# Mutations in an antibody Fv directed at an Mrr domain protein

The surface covered by the antibody Fv had two parts: a largely hydrophobic patch formed by strands and a helix, and a loop rich in charged side chains. It belonged to a restriction endonuclease type IV Mrr domain-containing protein from Nitrososphaerota.

Target sequence: MDSSISIPDEHKGLVRKLMEHFESMGLIVTCACSGYVDCEKVKIFEPDVRARDVNQELDYIGEAKTCGNINNQYTKQQFQEFANKVMTSGKSIGKDVPFYIIISKGCESELHQVLIELGLENRKNIHII

Starting Fv: VH: QVQLLESGAELARPGASVKLSCKASGYDFTDFYMQWVRQRPGQGLEWIGAIYPYDGDTRYSQKFKGKATLTADTSSSTASMQLSSLASEDSAVYYCARSGVALEYWGQGTSVTVSS VL: DIQMTQSPSSLSASLGGKVTITCKANQDIIHLLAWYQHKPGKGPRLLIYYAKYLKSGISSRFSGSGSGRDYSFSISNLEPEDAATYYCLQHFRRPLTFGGGTKLEIK

Structure prediction before any mutation:
């Protein structure tokens, strides 16, 4: 799209879909990379979206990637940290933080390969939407 | 139990600087933003800024850029705010507050009085 | 910046009564709003978060509601210790902004 969609706009569209997905699950979206207050980081990595199940006191993390941004060292480190985050307080202490990934259409195989490389393919807390 | 213990009252002259501290306990200090809020006499609450202690990343209200400098020392679990070039309008009670569900836990406040 | 208009600025009420305080934002804050109790010499105390959820350990006499731009906070069965100043806070966007406060007196 030569005038209305750029890589930053594509990423914003993915983030919006991720927020809508969390809202459809009954979660409260608490931060996002655009339009909201900054999300609290996991180590040095700021998630694109955080949401919360208020009743369980359980945090959810979401990350959006365009195809050109999946297979690189930064994303691999980011995914490892998000996948390994556990709750440190509240009713859900010790529980894995659910990690939701949304990507641009057409790069699903690349994402799968990255998750295999990281040993994350069978992680139950990872959800691809 | 989360606790935030702020430093004692400060009395300063115009043009001086003071450094306020906020010692945290009962949680992993590096996992949460520490926020700073002030209340001038007879007025409401104003947000100053925030620091993420893990990497020292800071955010400031535009009003307080150049006035406030936020730091964190992870070895002592202490967040600090330096107020520079003090003027009488900087006289206030200053609070630290840990993020969570909103500004979740607060210190008791530090009174700063600037007088000539 | 998001402006929070809190009403009333002061309020006097009888023991056992009920009061309601409102905050109006100048834009949608997606229910990212909290209510605080503030007494002299102490830090503010979080009562209600995400517009309607009661903080653990806080009496159910406190309640909150609202969405979009319009939010309400109520205290039922007023007790002497409810005398305080109450503030709303939006934490949807930086800078974080508070309502102007409501001073509640119990007569």
């Amino acid at each position: 799209m030569d005038s209305s969609i750029s890589i930053p706009d594509e990423h914003k569209g993915l983030v919006r879909k991720l927020m809508e997905h969390f809202e459809s699950m009954g979660l409260i979206v608490t931060c996002a990379c655009s339009g909201y207050v900054d999300c609290e980081k996991v180590k040095i990595f700021e998630p694109d979206v955080r949401a919360r199940d208020v009743n369980q006191e359980l945090d959810y993390i979401g990350e959006a990637k365009t195809c050109g941004n999946i297979n690189n060292q930064y994303t691999k480190q980011q995914f490892q940290e998000f996948a390994n985050k556990v709750m440190t307080s509240g009713k859900s202490i010790g529980k894995d933080v659910p990690f939701y990934i949304i990507i641009s259409k057409g790069c699903e195989s690349e994402l799968h390969q990255v998750l295999i490389e990281l040993g994350l393919e069978n992680r139950k807390n990872i959800h691809i939407i | 139990q989360v606790q935030l213990l702020e430093s004692g009252a400060e009395l300063a002259r115009p043009g001086a600087s003071v450094k306020l501290s906020c010692k945290a306990s009962g949680y992993d200090f590096t996992d949460f933003y520490m926020q700073w809020v002030r209340q001038r006499p007879g007025q409401g609450l104003e947000w100053i800024g925030a620091i993420y202690p893990y990497d020292g990343d800071t955010r400031y209200s535009q009003k307080f850029k150049g006035k406030a400098t936020l730091t964190a020392d992870t070895s002592s679990s202490t967040a600090s705010m330096q107020l520079s070039s003090l003027a009488s309008e900087d006289s206030a009670v200053y609070y630290c507050a840990r993020s969570g569900v909103a500004l979740e836990y607060w210190g008791q406040g530090t009174s700063v009085t600037v007088s000539s | 910046d998001i402006q929070m208009t809190q009403s009333p600025s002061s309020l006097s009420a009888s023991l056992g009564g009920k009061v309601t305080i409102t905050c109006k934002a100048n834009q949608d804050i997606i229910h990212l709003l909290a209510w605080y109790q503030h007494k002299p010499g102490k830090g503010p105390r979080l009562l209600i978060y995400y517009a309607k959820y009661l903080k653990s350990g806080i009496s159910s006499r406190f309640s909150g509601s609202g969405s979009g731009r319009d939010y309400s906070f109520s205290i039922s069965n007023l007790e002497p210790e409810d005398a305080a100043t109450y503030y709303c806070l939006q934490h949807f966007r930086r800078p974080l902004t508070f309502g102007g406060g409501t001073k509640l007196e119990i007569k």

Residues were numbered sequentially along each chain, without an antibody numbering scheme. The light chain covered target Ile28, Thr30 and Val54 and followed the loop from Gly35 to Asp38. The heavy chain met target Asp38, Glu40, Lys41, Lys43 and Ile44, as well as Arg52 on a strand. Nothing was measured: all structures were predicted, and every effect on binding was a computed judgement of the modelled interface. Each mutant was built from, and compared with, the best design so far, termed the incumbent.

## Heavy-chain V101T

The V101T mutation in CDR-H3 left the ranking essentially unchanged and was not kept. Valine had packed against target Arg52, whereas the similarly sized but more polar threonine only grazed it. Light-chain Tyr49 also lost contact with target Val54, at no evident cost.

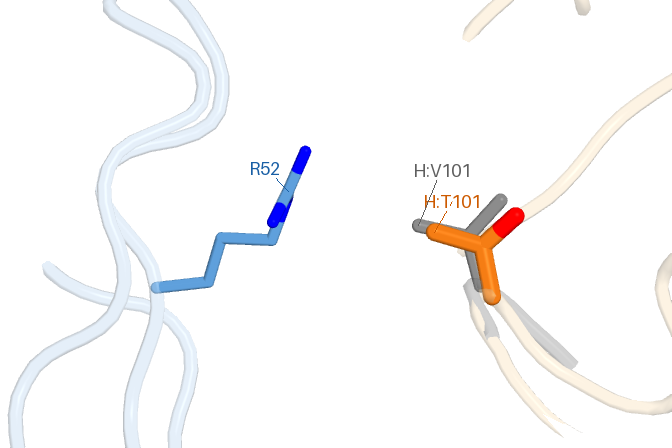
Heavy-chain V101T beside target Arg52, with the old side chain in gray, the new one in orange and the target residue in blue. The close-ups each come from a single predicted structure, whose polar contacts are dashed; the text goes by what most predictions agree on, which may be fewer bonds.

## Heavy-chain S99T

The S99T mutant, also in CDR-H3, ranked level with the incumbent and was set aside. Threonine, larger by a methyl group, packed against target Glu40 where serine had hardly reached, but the closer contact brought no apparent benefit.

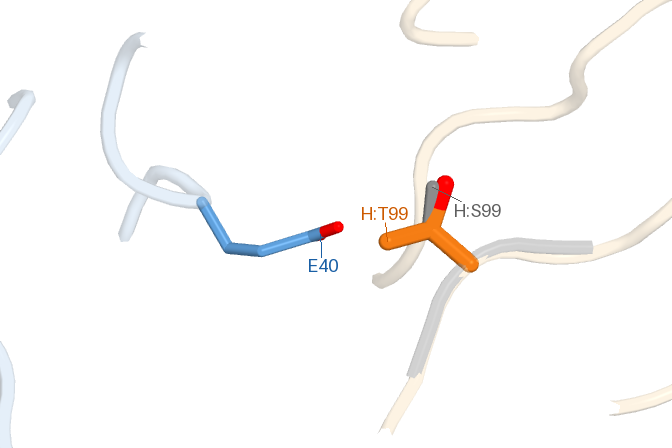
Heavy-chain S99T beside target Glu40.

## Light-chain P95L

With P95L in CDR-L3, the design ranked far worse. Proline had made no consistent target contact, yet the mutant could not be placed confidently. The contacts offered no explanation, although the rigid proline ring may have maintained the shape of the loop.

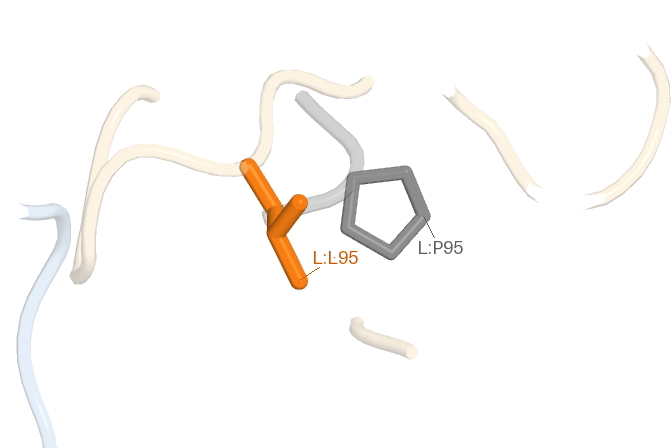
Light-chain P95L laid onto the earlier design's pose, with no target residue near enough to draw.

## Light-chain Y53R

The CDR-L2 mutant Y53R ranked far worse. Tyrosine had rested against target Val54, and with arginine no reliable binding arrangement emerged. A flexible, charged side chain was probably a poor substitute for a ring on this hydrophobic patch.

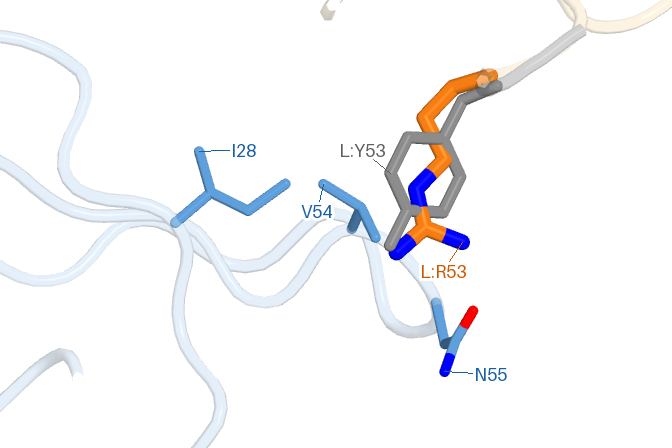
Light-chain Y53R with target Ile28, Val54 and Asn55.

## Heavy-chain F32R

The F32R mutant in CDR-H1 ranked better and became the incumbent. Phenylalanine had only brushed target Glu40, whereas arginine formed a salt bridge with it. Hydrogen bonds also appeared from heavy-chain Ser99 to target Glu40 and from heavy-chain Tyr52 to the backbone of target Lys43. Giving the acidic residue a positive partner plausibly settled the heavy chain onto the loop.

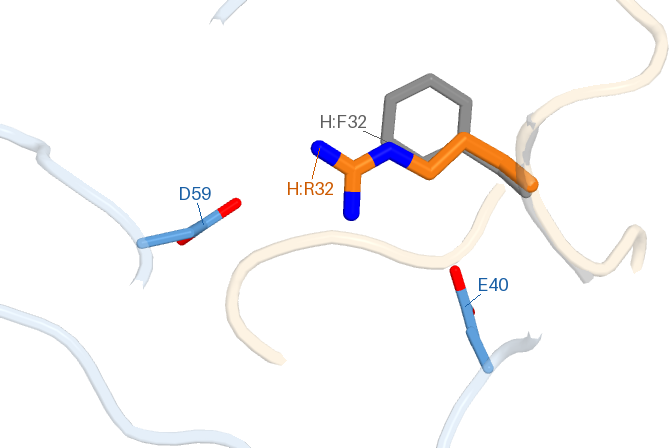
Heavy-chain F32R with target Glu40 and Asp59.

## Light-chain F92Y

Adding a hydroxyl through F92Y in CDR-L3 made the ranking worse. Tyrosine preserved the packing against target Gly35 and Tyr36 and the main-chain hydrogen bond with Val37, and added a bond to the Gly35 backbone. However, heavy-chain Tyr52 lost its bond to target Lys43, which may have outweighed the local gain.

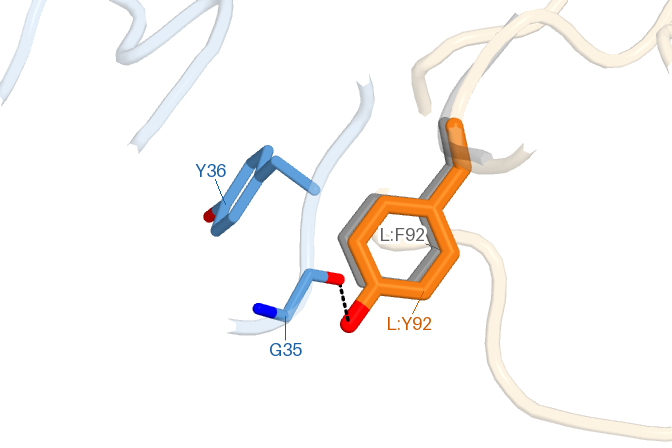
Light-chain F92Y with target Gly35 and Tyr36.

## Light-chain H91V

The CDR-L3 mutation H91V made little difference to the ranking, and the incumbent stood. Both histidine and valine lay at the margin of contact with target Val37. Light-chain Tyr50 ceased to pack against target Arg52, suggesting that this contact was dispensable.

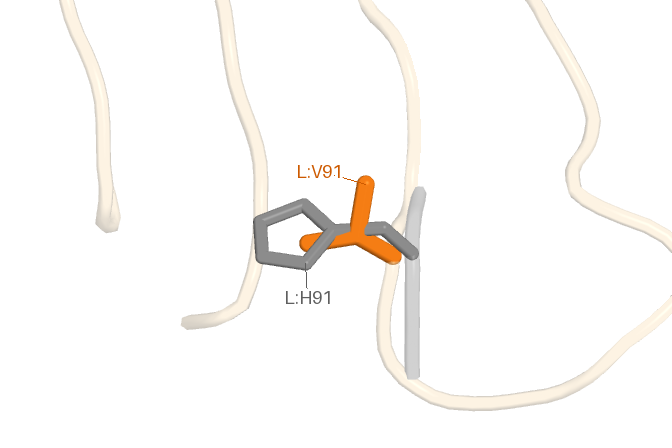
Light-chain H91V, with no target residue close enough to be shown.

## Light-chain F92N

The F92N mutant ranked worse. Asparagine retained the main-chain hydrogen bond with target Val37 but gave up the packing against Gly35 and Tyr36. Light-chain Arg93 lost its bond to target Gly35, although light-chain Ile30 gained contact with target Tyr36. Taken with F92Y, this suggested a preference for a nonpolar ring.

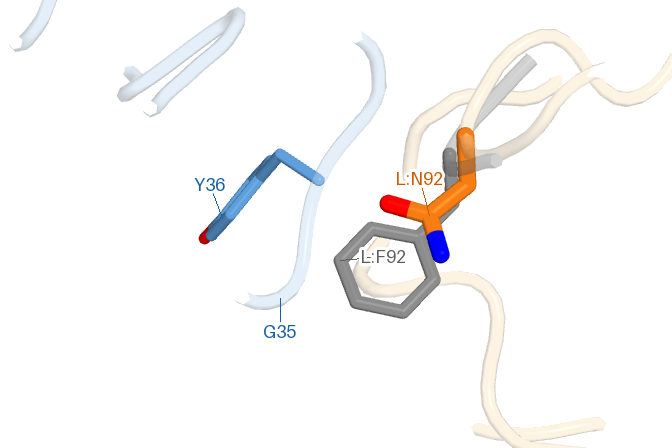
Light-chain F92N with target Gly35 and Tyr36.

## Heavy-chain D55E

Lengthening an acidic CDR-H2 side chain by D55E gave a mutant that ranked worse. The salt bridge with target Lys41 survived, glutamate added packing against target Ile44, and heavy-chain Tyr52 now packed against target Lys43. These gains did not explain the decline, though the more flexible side chain may have been costlier to hold in place.

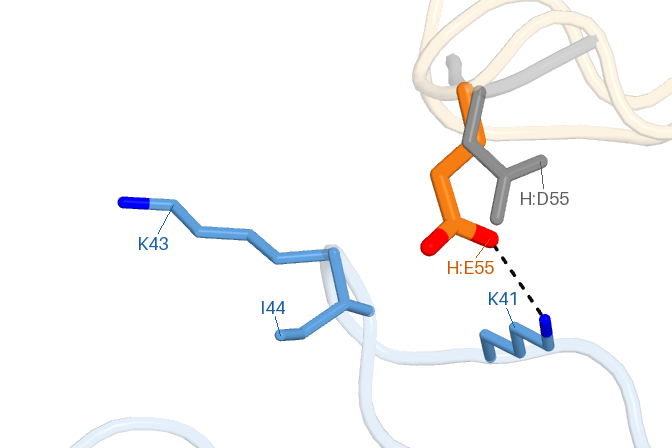
Heavy-chain D55E with target Lys41, Lys43 and Ile44.

## Light-chain Y50N

After Y50N in CDR-L2, the design ranked far worse. Tyrosine had spanned target Ile28, Thr30, Arg52 and Val54, whereas asparagine reached only Ile28. The Fv shifted, breaking the salt bridges of heavy-chain Asp57 and Arg59. The heavy chain gained contacts with target Thr88, but its Arg32 came near the like-charged target Arg50. The broad ring thus appeared to help position the whole Fv.

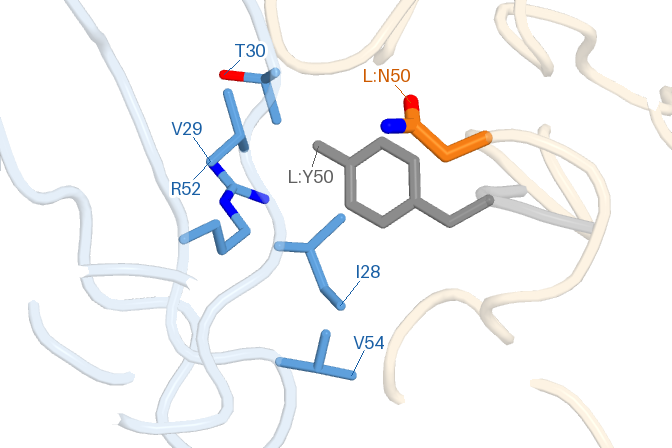
Light-chain Y50N with target Ile28, Val29, Thr30, Arg52 and Val54.

## Heavy-chain V101D

The V101D mutant ranked better, and the mutation was carried forward with F32R. Aspartate replaced valine's packing against target Arg52 with a salt bridge. Heavy-chain Tyr33 gained a backbone hydrogen bond to target Glu40, while light-chain Tyr50 lost contact with target Arg52. Since neutral threonine had not helped here, charge was a likelier cause than polarity alone.

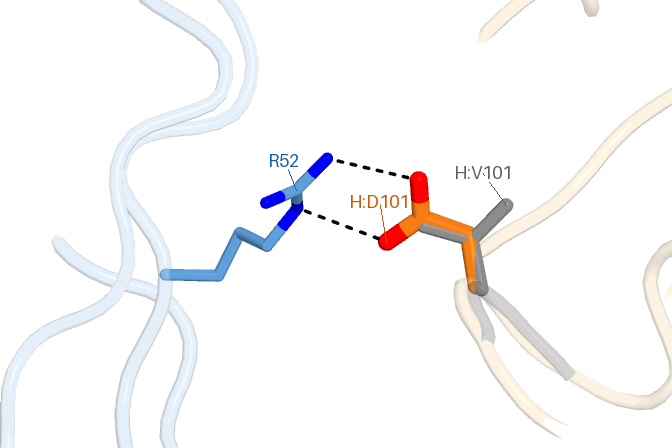
Heavy-chain V101D beside target Arg52.

## Heavy-chain R32S

The R32S mutation produced a far worse ranking, so arginine stayed. In the incumbent's model, arginine now only skimmed target Glu40 and Ser89. Serine remained marginally in touch with target Glu40, but heavy-chain Tyr33 lost its backbone bond to that residue. These modest changes hardly accounted for so large a fall, though arginine's advantage over both serine and phenylalanine pointed to electrostatic attraction.

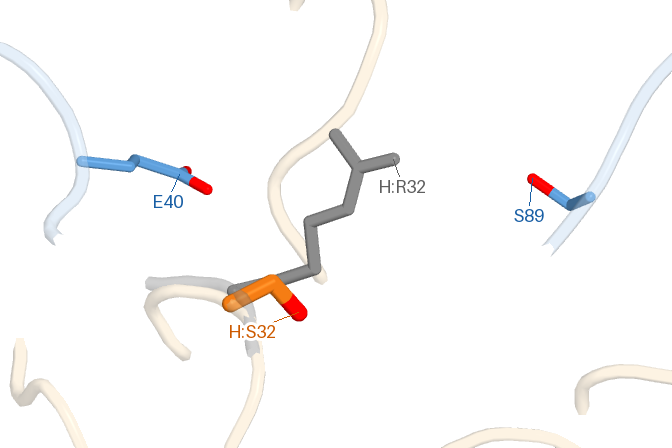
Heavy-chain R32S with target Glu40 and Ser89.

## Light-chain L32F

In CDR-L1, L32F ranked worse than the incumbent. Phenylalanine kept leucine's contacts with target Thr30 and Tyr36 and extended to Val37, and the heavy chain reached target Thr88. However, heavy-chain Arg59 lost its salt bridge, heavy-chain Tyr33 its backbone bond, and light-chain Phe92 its contact with target Gly35. Heavy-chain Arg32 also approached target Arg50, so the extra bulk probably disturbed the wider fit.

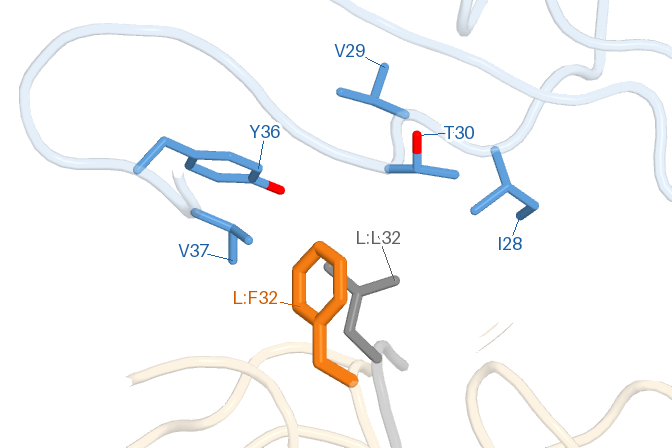
Light-chain L32F with target Ile28, Val29, Thr30, Tyr36 and Val37.

## Light-chain Y53I

The Y53I mutant ranked far worse. Tyrosine by then covered target Ile28 and Val54, but isoleucine held only Val54. Light-chain Tyr49 and Arg93 lost packing against target Val54 and Tyr36, respectively, and the backbone bond of heavy-chain Tyr33 disappeared. Alongside Y53R, this implied that the site needed tyrosine's flat ring, with hydrophobicity alone being insufficient.

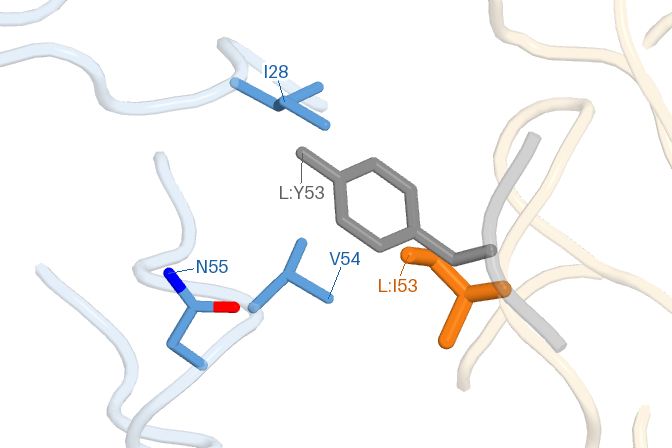
Light-chain Y53I with target Ile28, Val54 and Asn55.

## Light-chain R94K

With R94K in CDR-L3, the design ranked about the same, and arginine was retained. Lysine preserved the salt bridge with target Asp38 but not the packing against Val37, while contacts elsewhere were both gained and lost. Positive charge therefore seemed to matter more than shape.

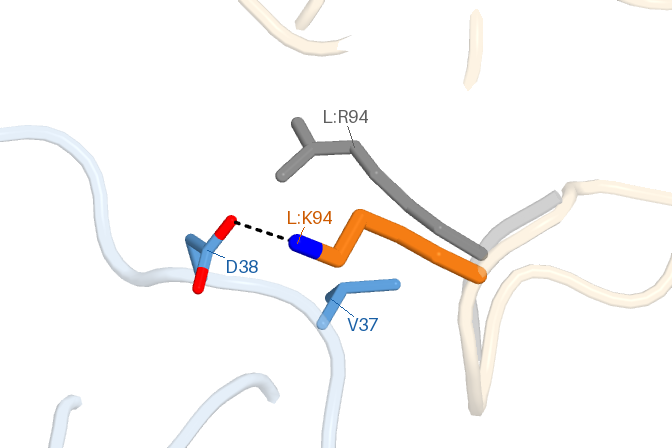
Light-chain R94K with target Val37 and Asp38.

## Heavy-chain R59Y

A worse ranking followed R59Y in CDR-H2. Arginine's salt bridge with target Asp38 became a hydrogen bond from tyrosine, and light-chain Arg93 lost its packing against target Tyr36. A neutral hydroxyl was presumably a less suitable partner for the carboxylate.

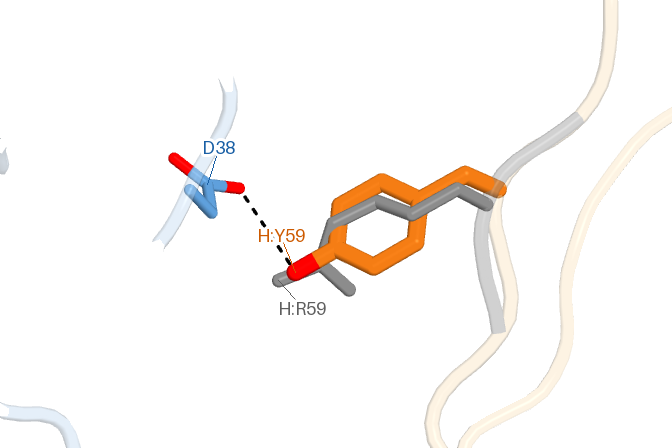
Heavy-chain R59Y beside target Asp38.

## Heavy-chain Y52W

The CDR-H2 mutant Y52W ranked better and replaced the incumbent. Tryptophan kept tyrosine's packing against target Lys41 and its hydrogen bond to the Lys43 backbone, and also covered Glu40. The bond to the target Lys41 backbone was lost, as was that between heavy-chain Ser99 and target Glu40. The larger ring surface apparently more than compensated.

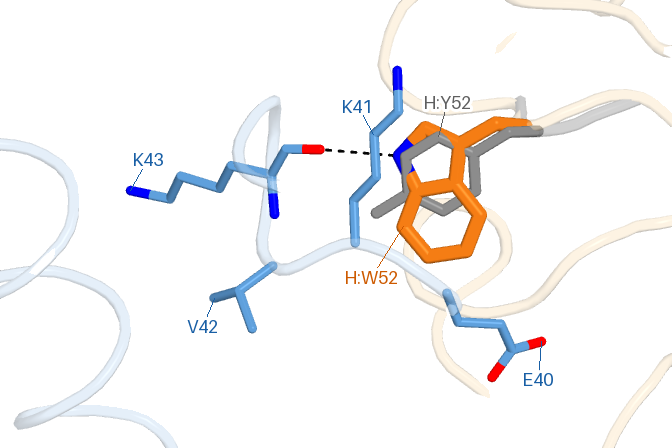
Heavy-chain Y52W with target Glu40, Lys41, Val42 and Lys43.

## Heavy-chain F32R/Y52W/V101D

The best design overall combined heavy-chain F32R/Y52W/V101D with the original light chain. It ranked far better than the starting Fv, and its interface was predicted with confidence. In this model, heavy-chain Arg32 again formed a salt bridge with target Glu40, and heavy-chain Asp31 paired with target Lys85.

Final Fv: VH: QVQLLESGAELARPGASVKLSCKASGYDFTDRYMQWVRQRPGQGLEWIGAIWPYDGDTRYSQKFKGKATLTADTSSSTASMQLSSLASEDSAVYYCARSGDALEYWGQGTSVTVSS VL: DIQMTQSPSSLSASLGGKVTITCKANQDIIHLLAWYQHKPGKGPRLLIYYAKYLKSGISSRFSGSGSGRDYSFSISNLEPEDAATYYCLQHFRRPLTFGGGTKLEIK

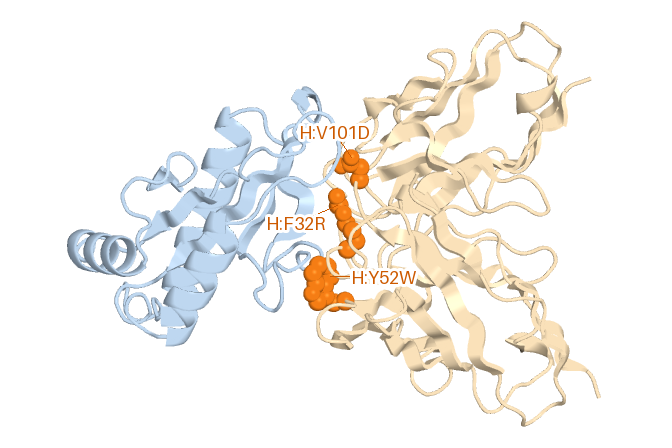
The whole final complex, with the target in pale blue, the binder in pale orange and the side chains of heavy-chain F32R/Y52W/V101D as orange spheres.

## What the target wanted from a binder

Across the charged surface, the predictions favored complementary charges: heavy-chain Arg32 against target Glu40, heavy-chain Asp101 against target Arg52, and heavy-chain Asp55 and Asp57 against target Lys41. Target Asp38 was best served by heavy-chain Arg59 together with arginine or lysine at light-chain position 94. A broad aromatic at heavy-chain position 52 suited the stretch from target Glu40 to Lys43.

On the hydrophobic side, the predictions favored light-chain Tyr50 and Tyr53 over target Ile28 and Val54, and light-chain Leu32 and Phe92 around target Tyr36, with light-chain Pro95 left intact. The changes to avoid were replacing these rings or the proline, removing the charge at heavy-chain position 32 or 59, and enlarging light-chain Leu32, light-chain Phe92 or heavy-chain Asp55, where added local contacts came with weaker predicted binding.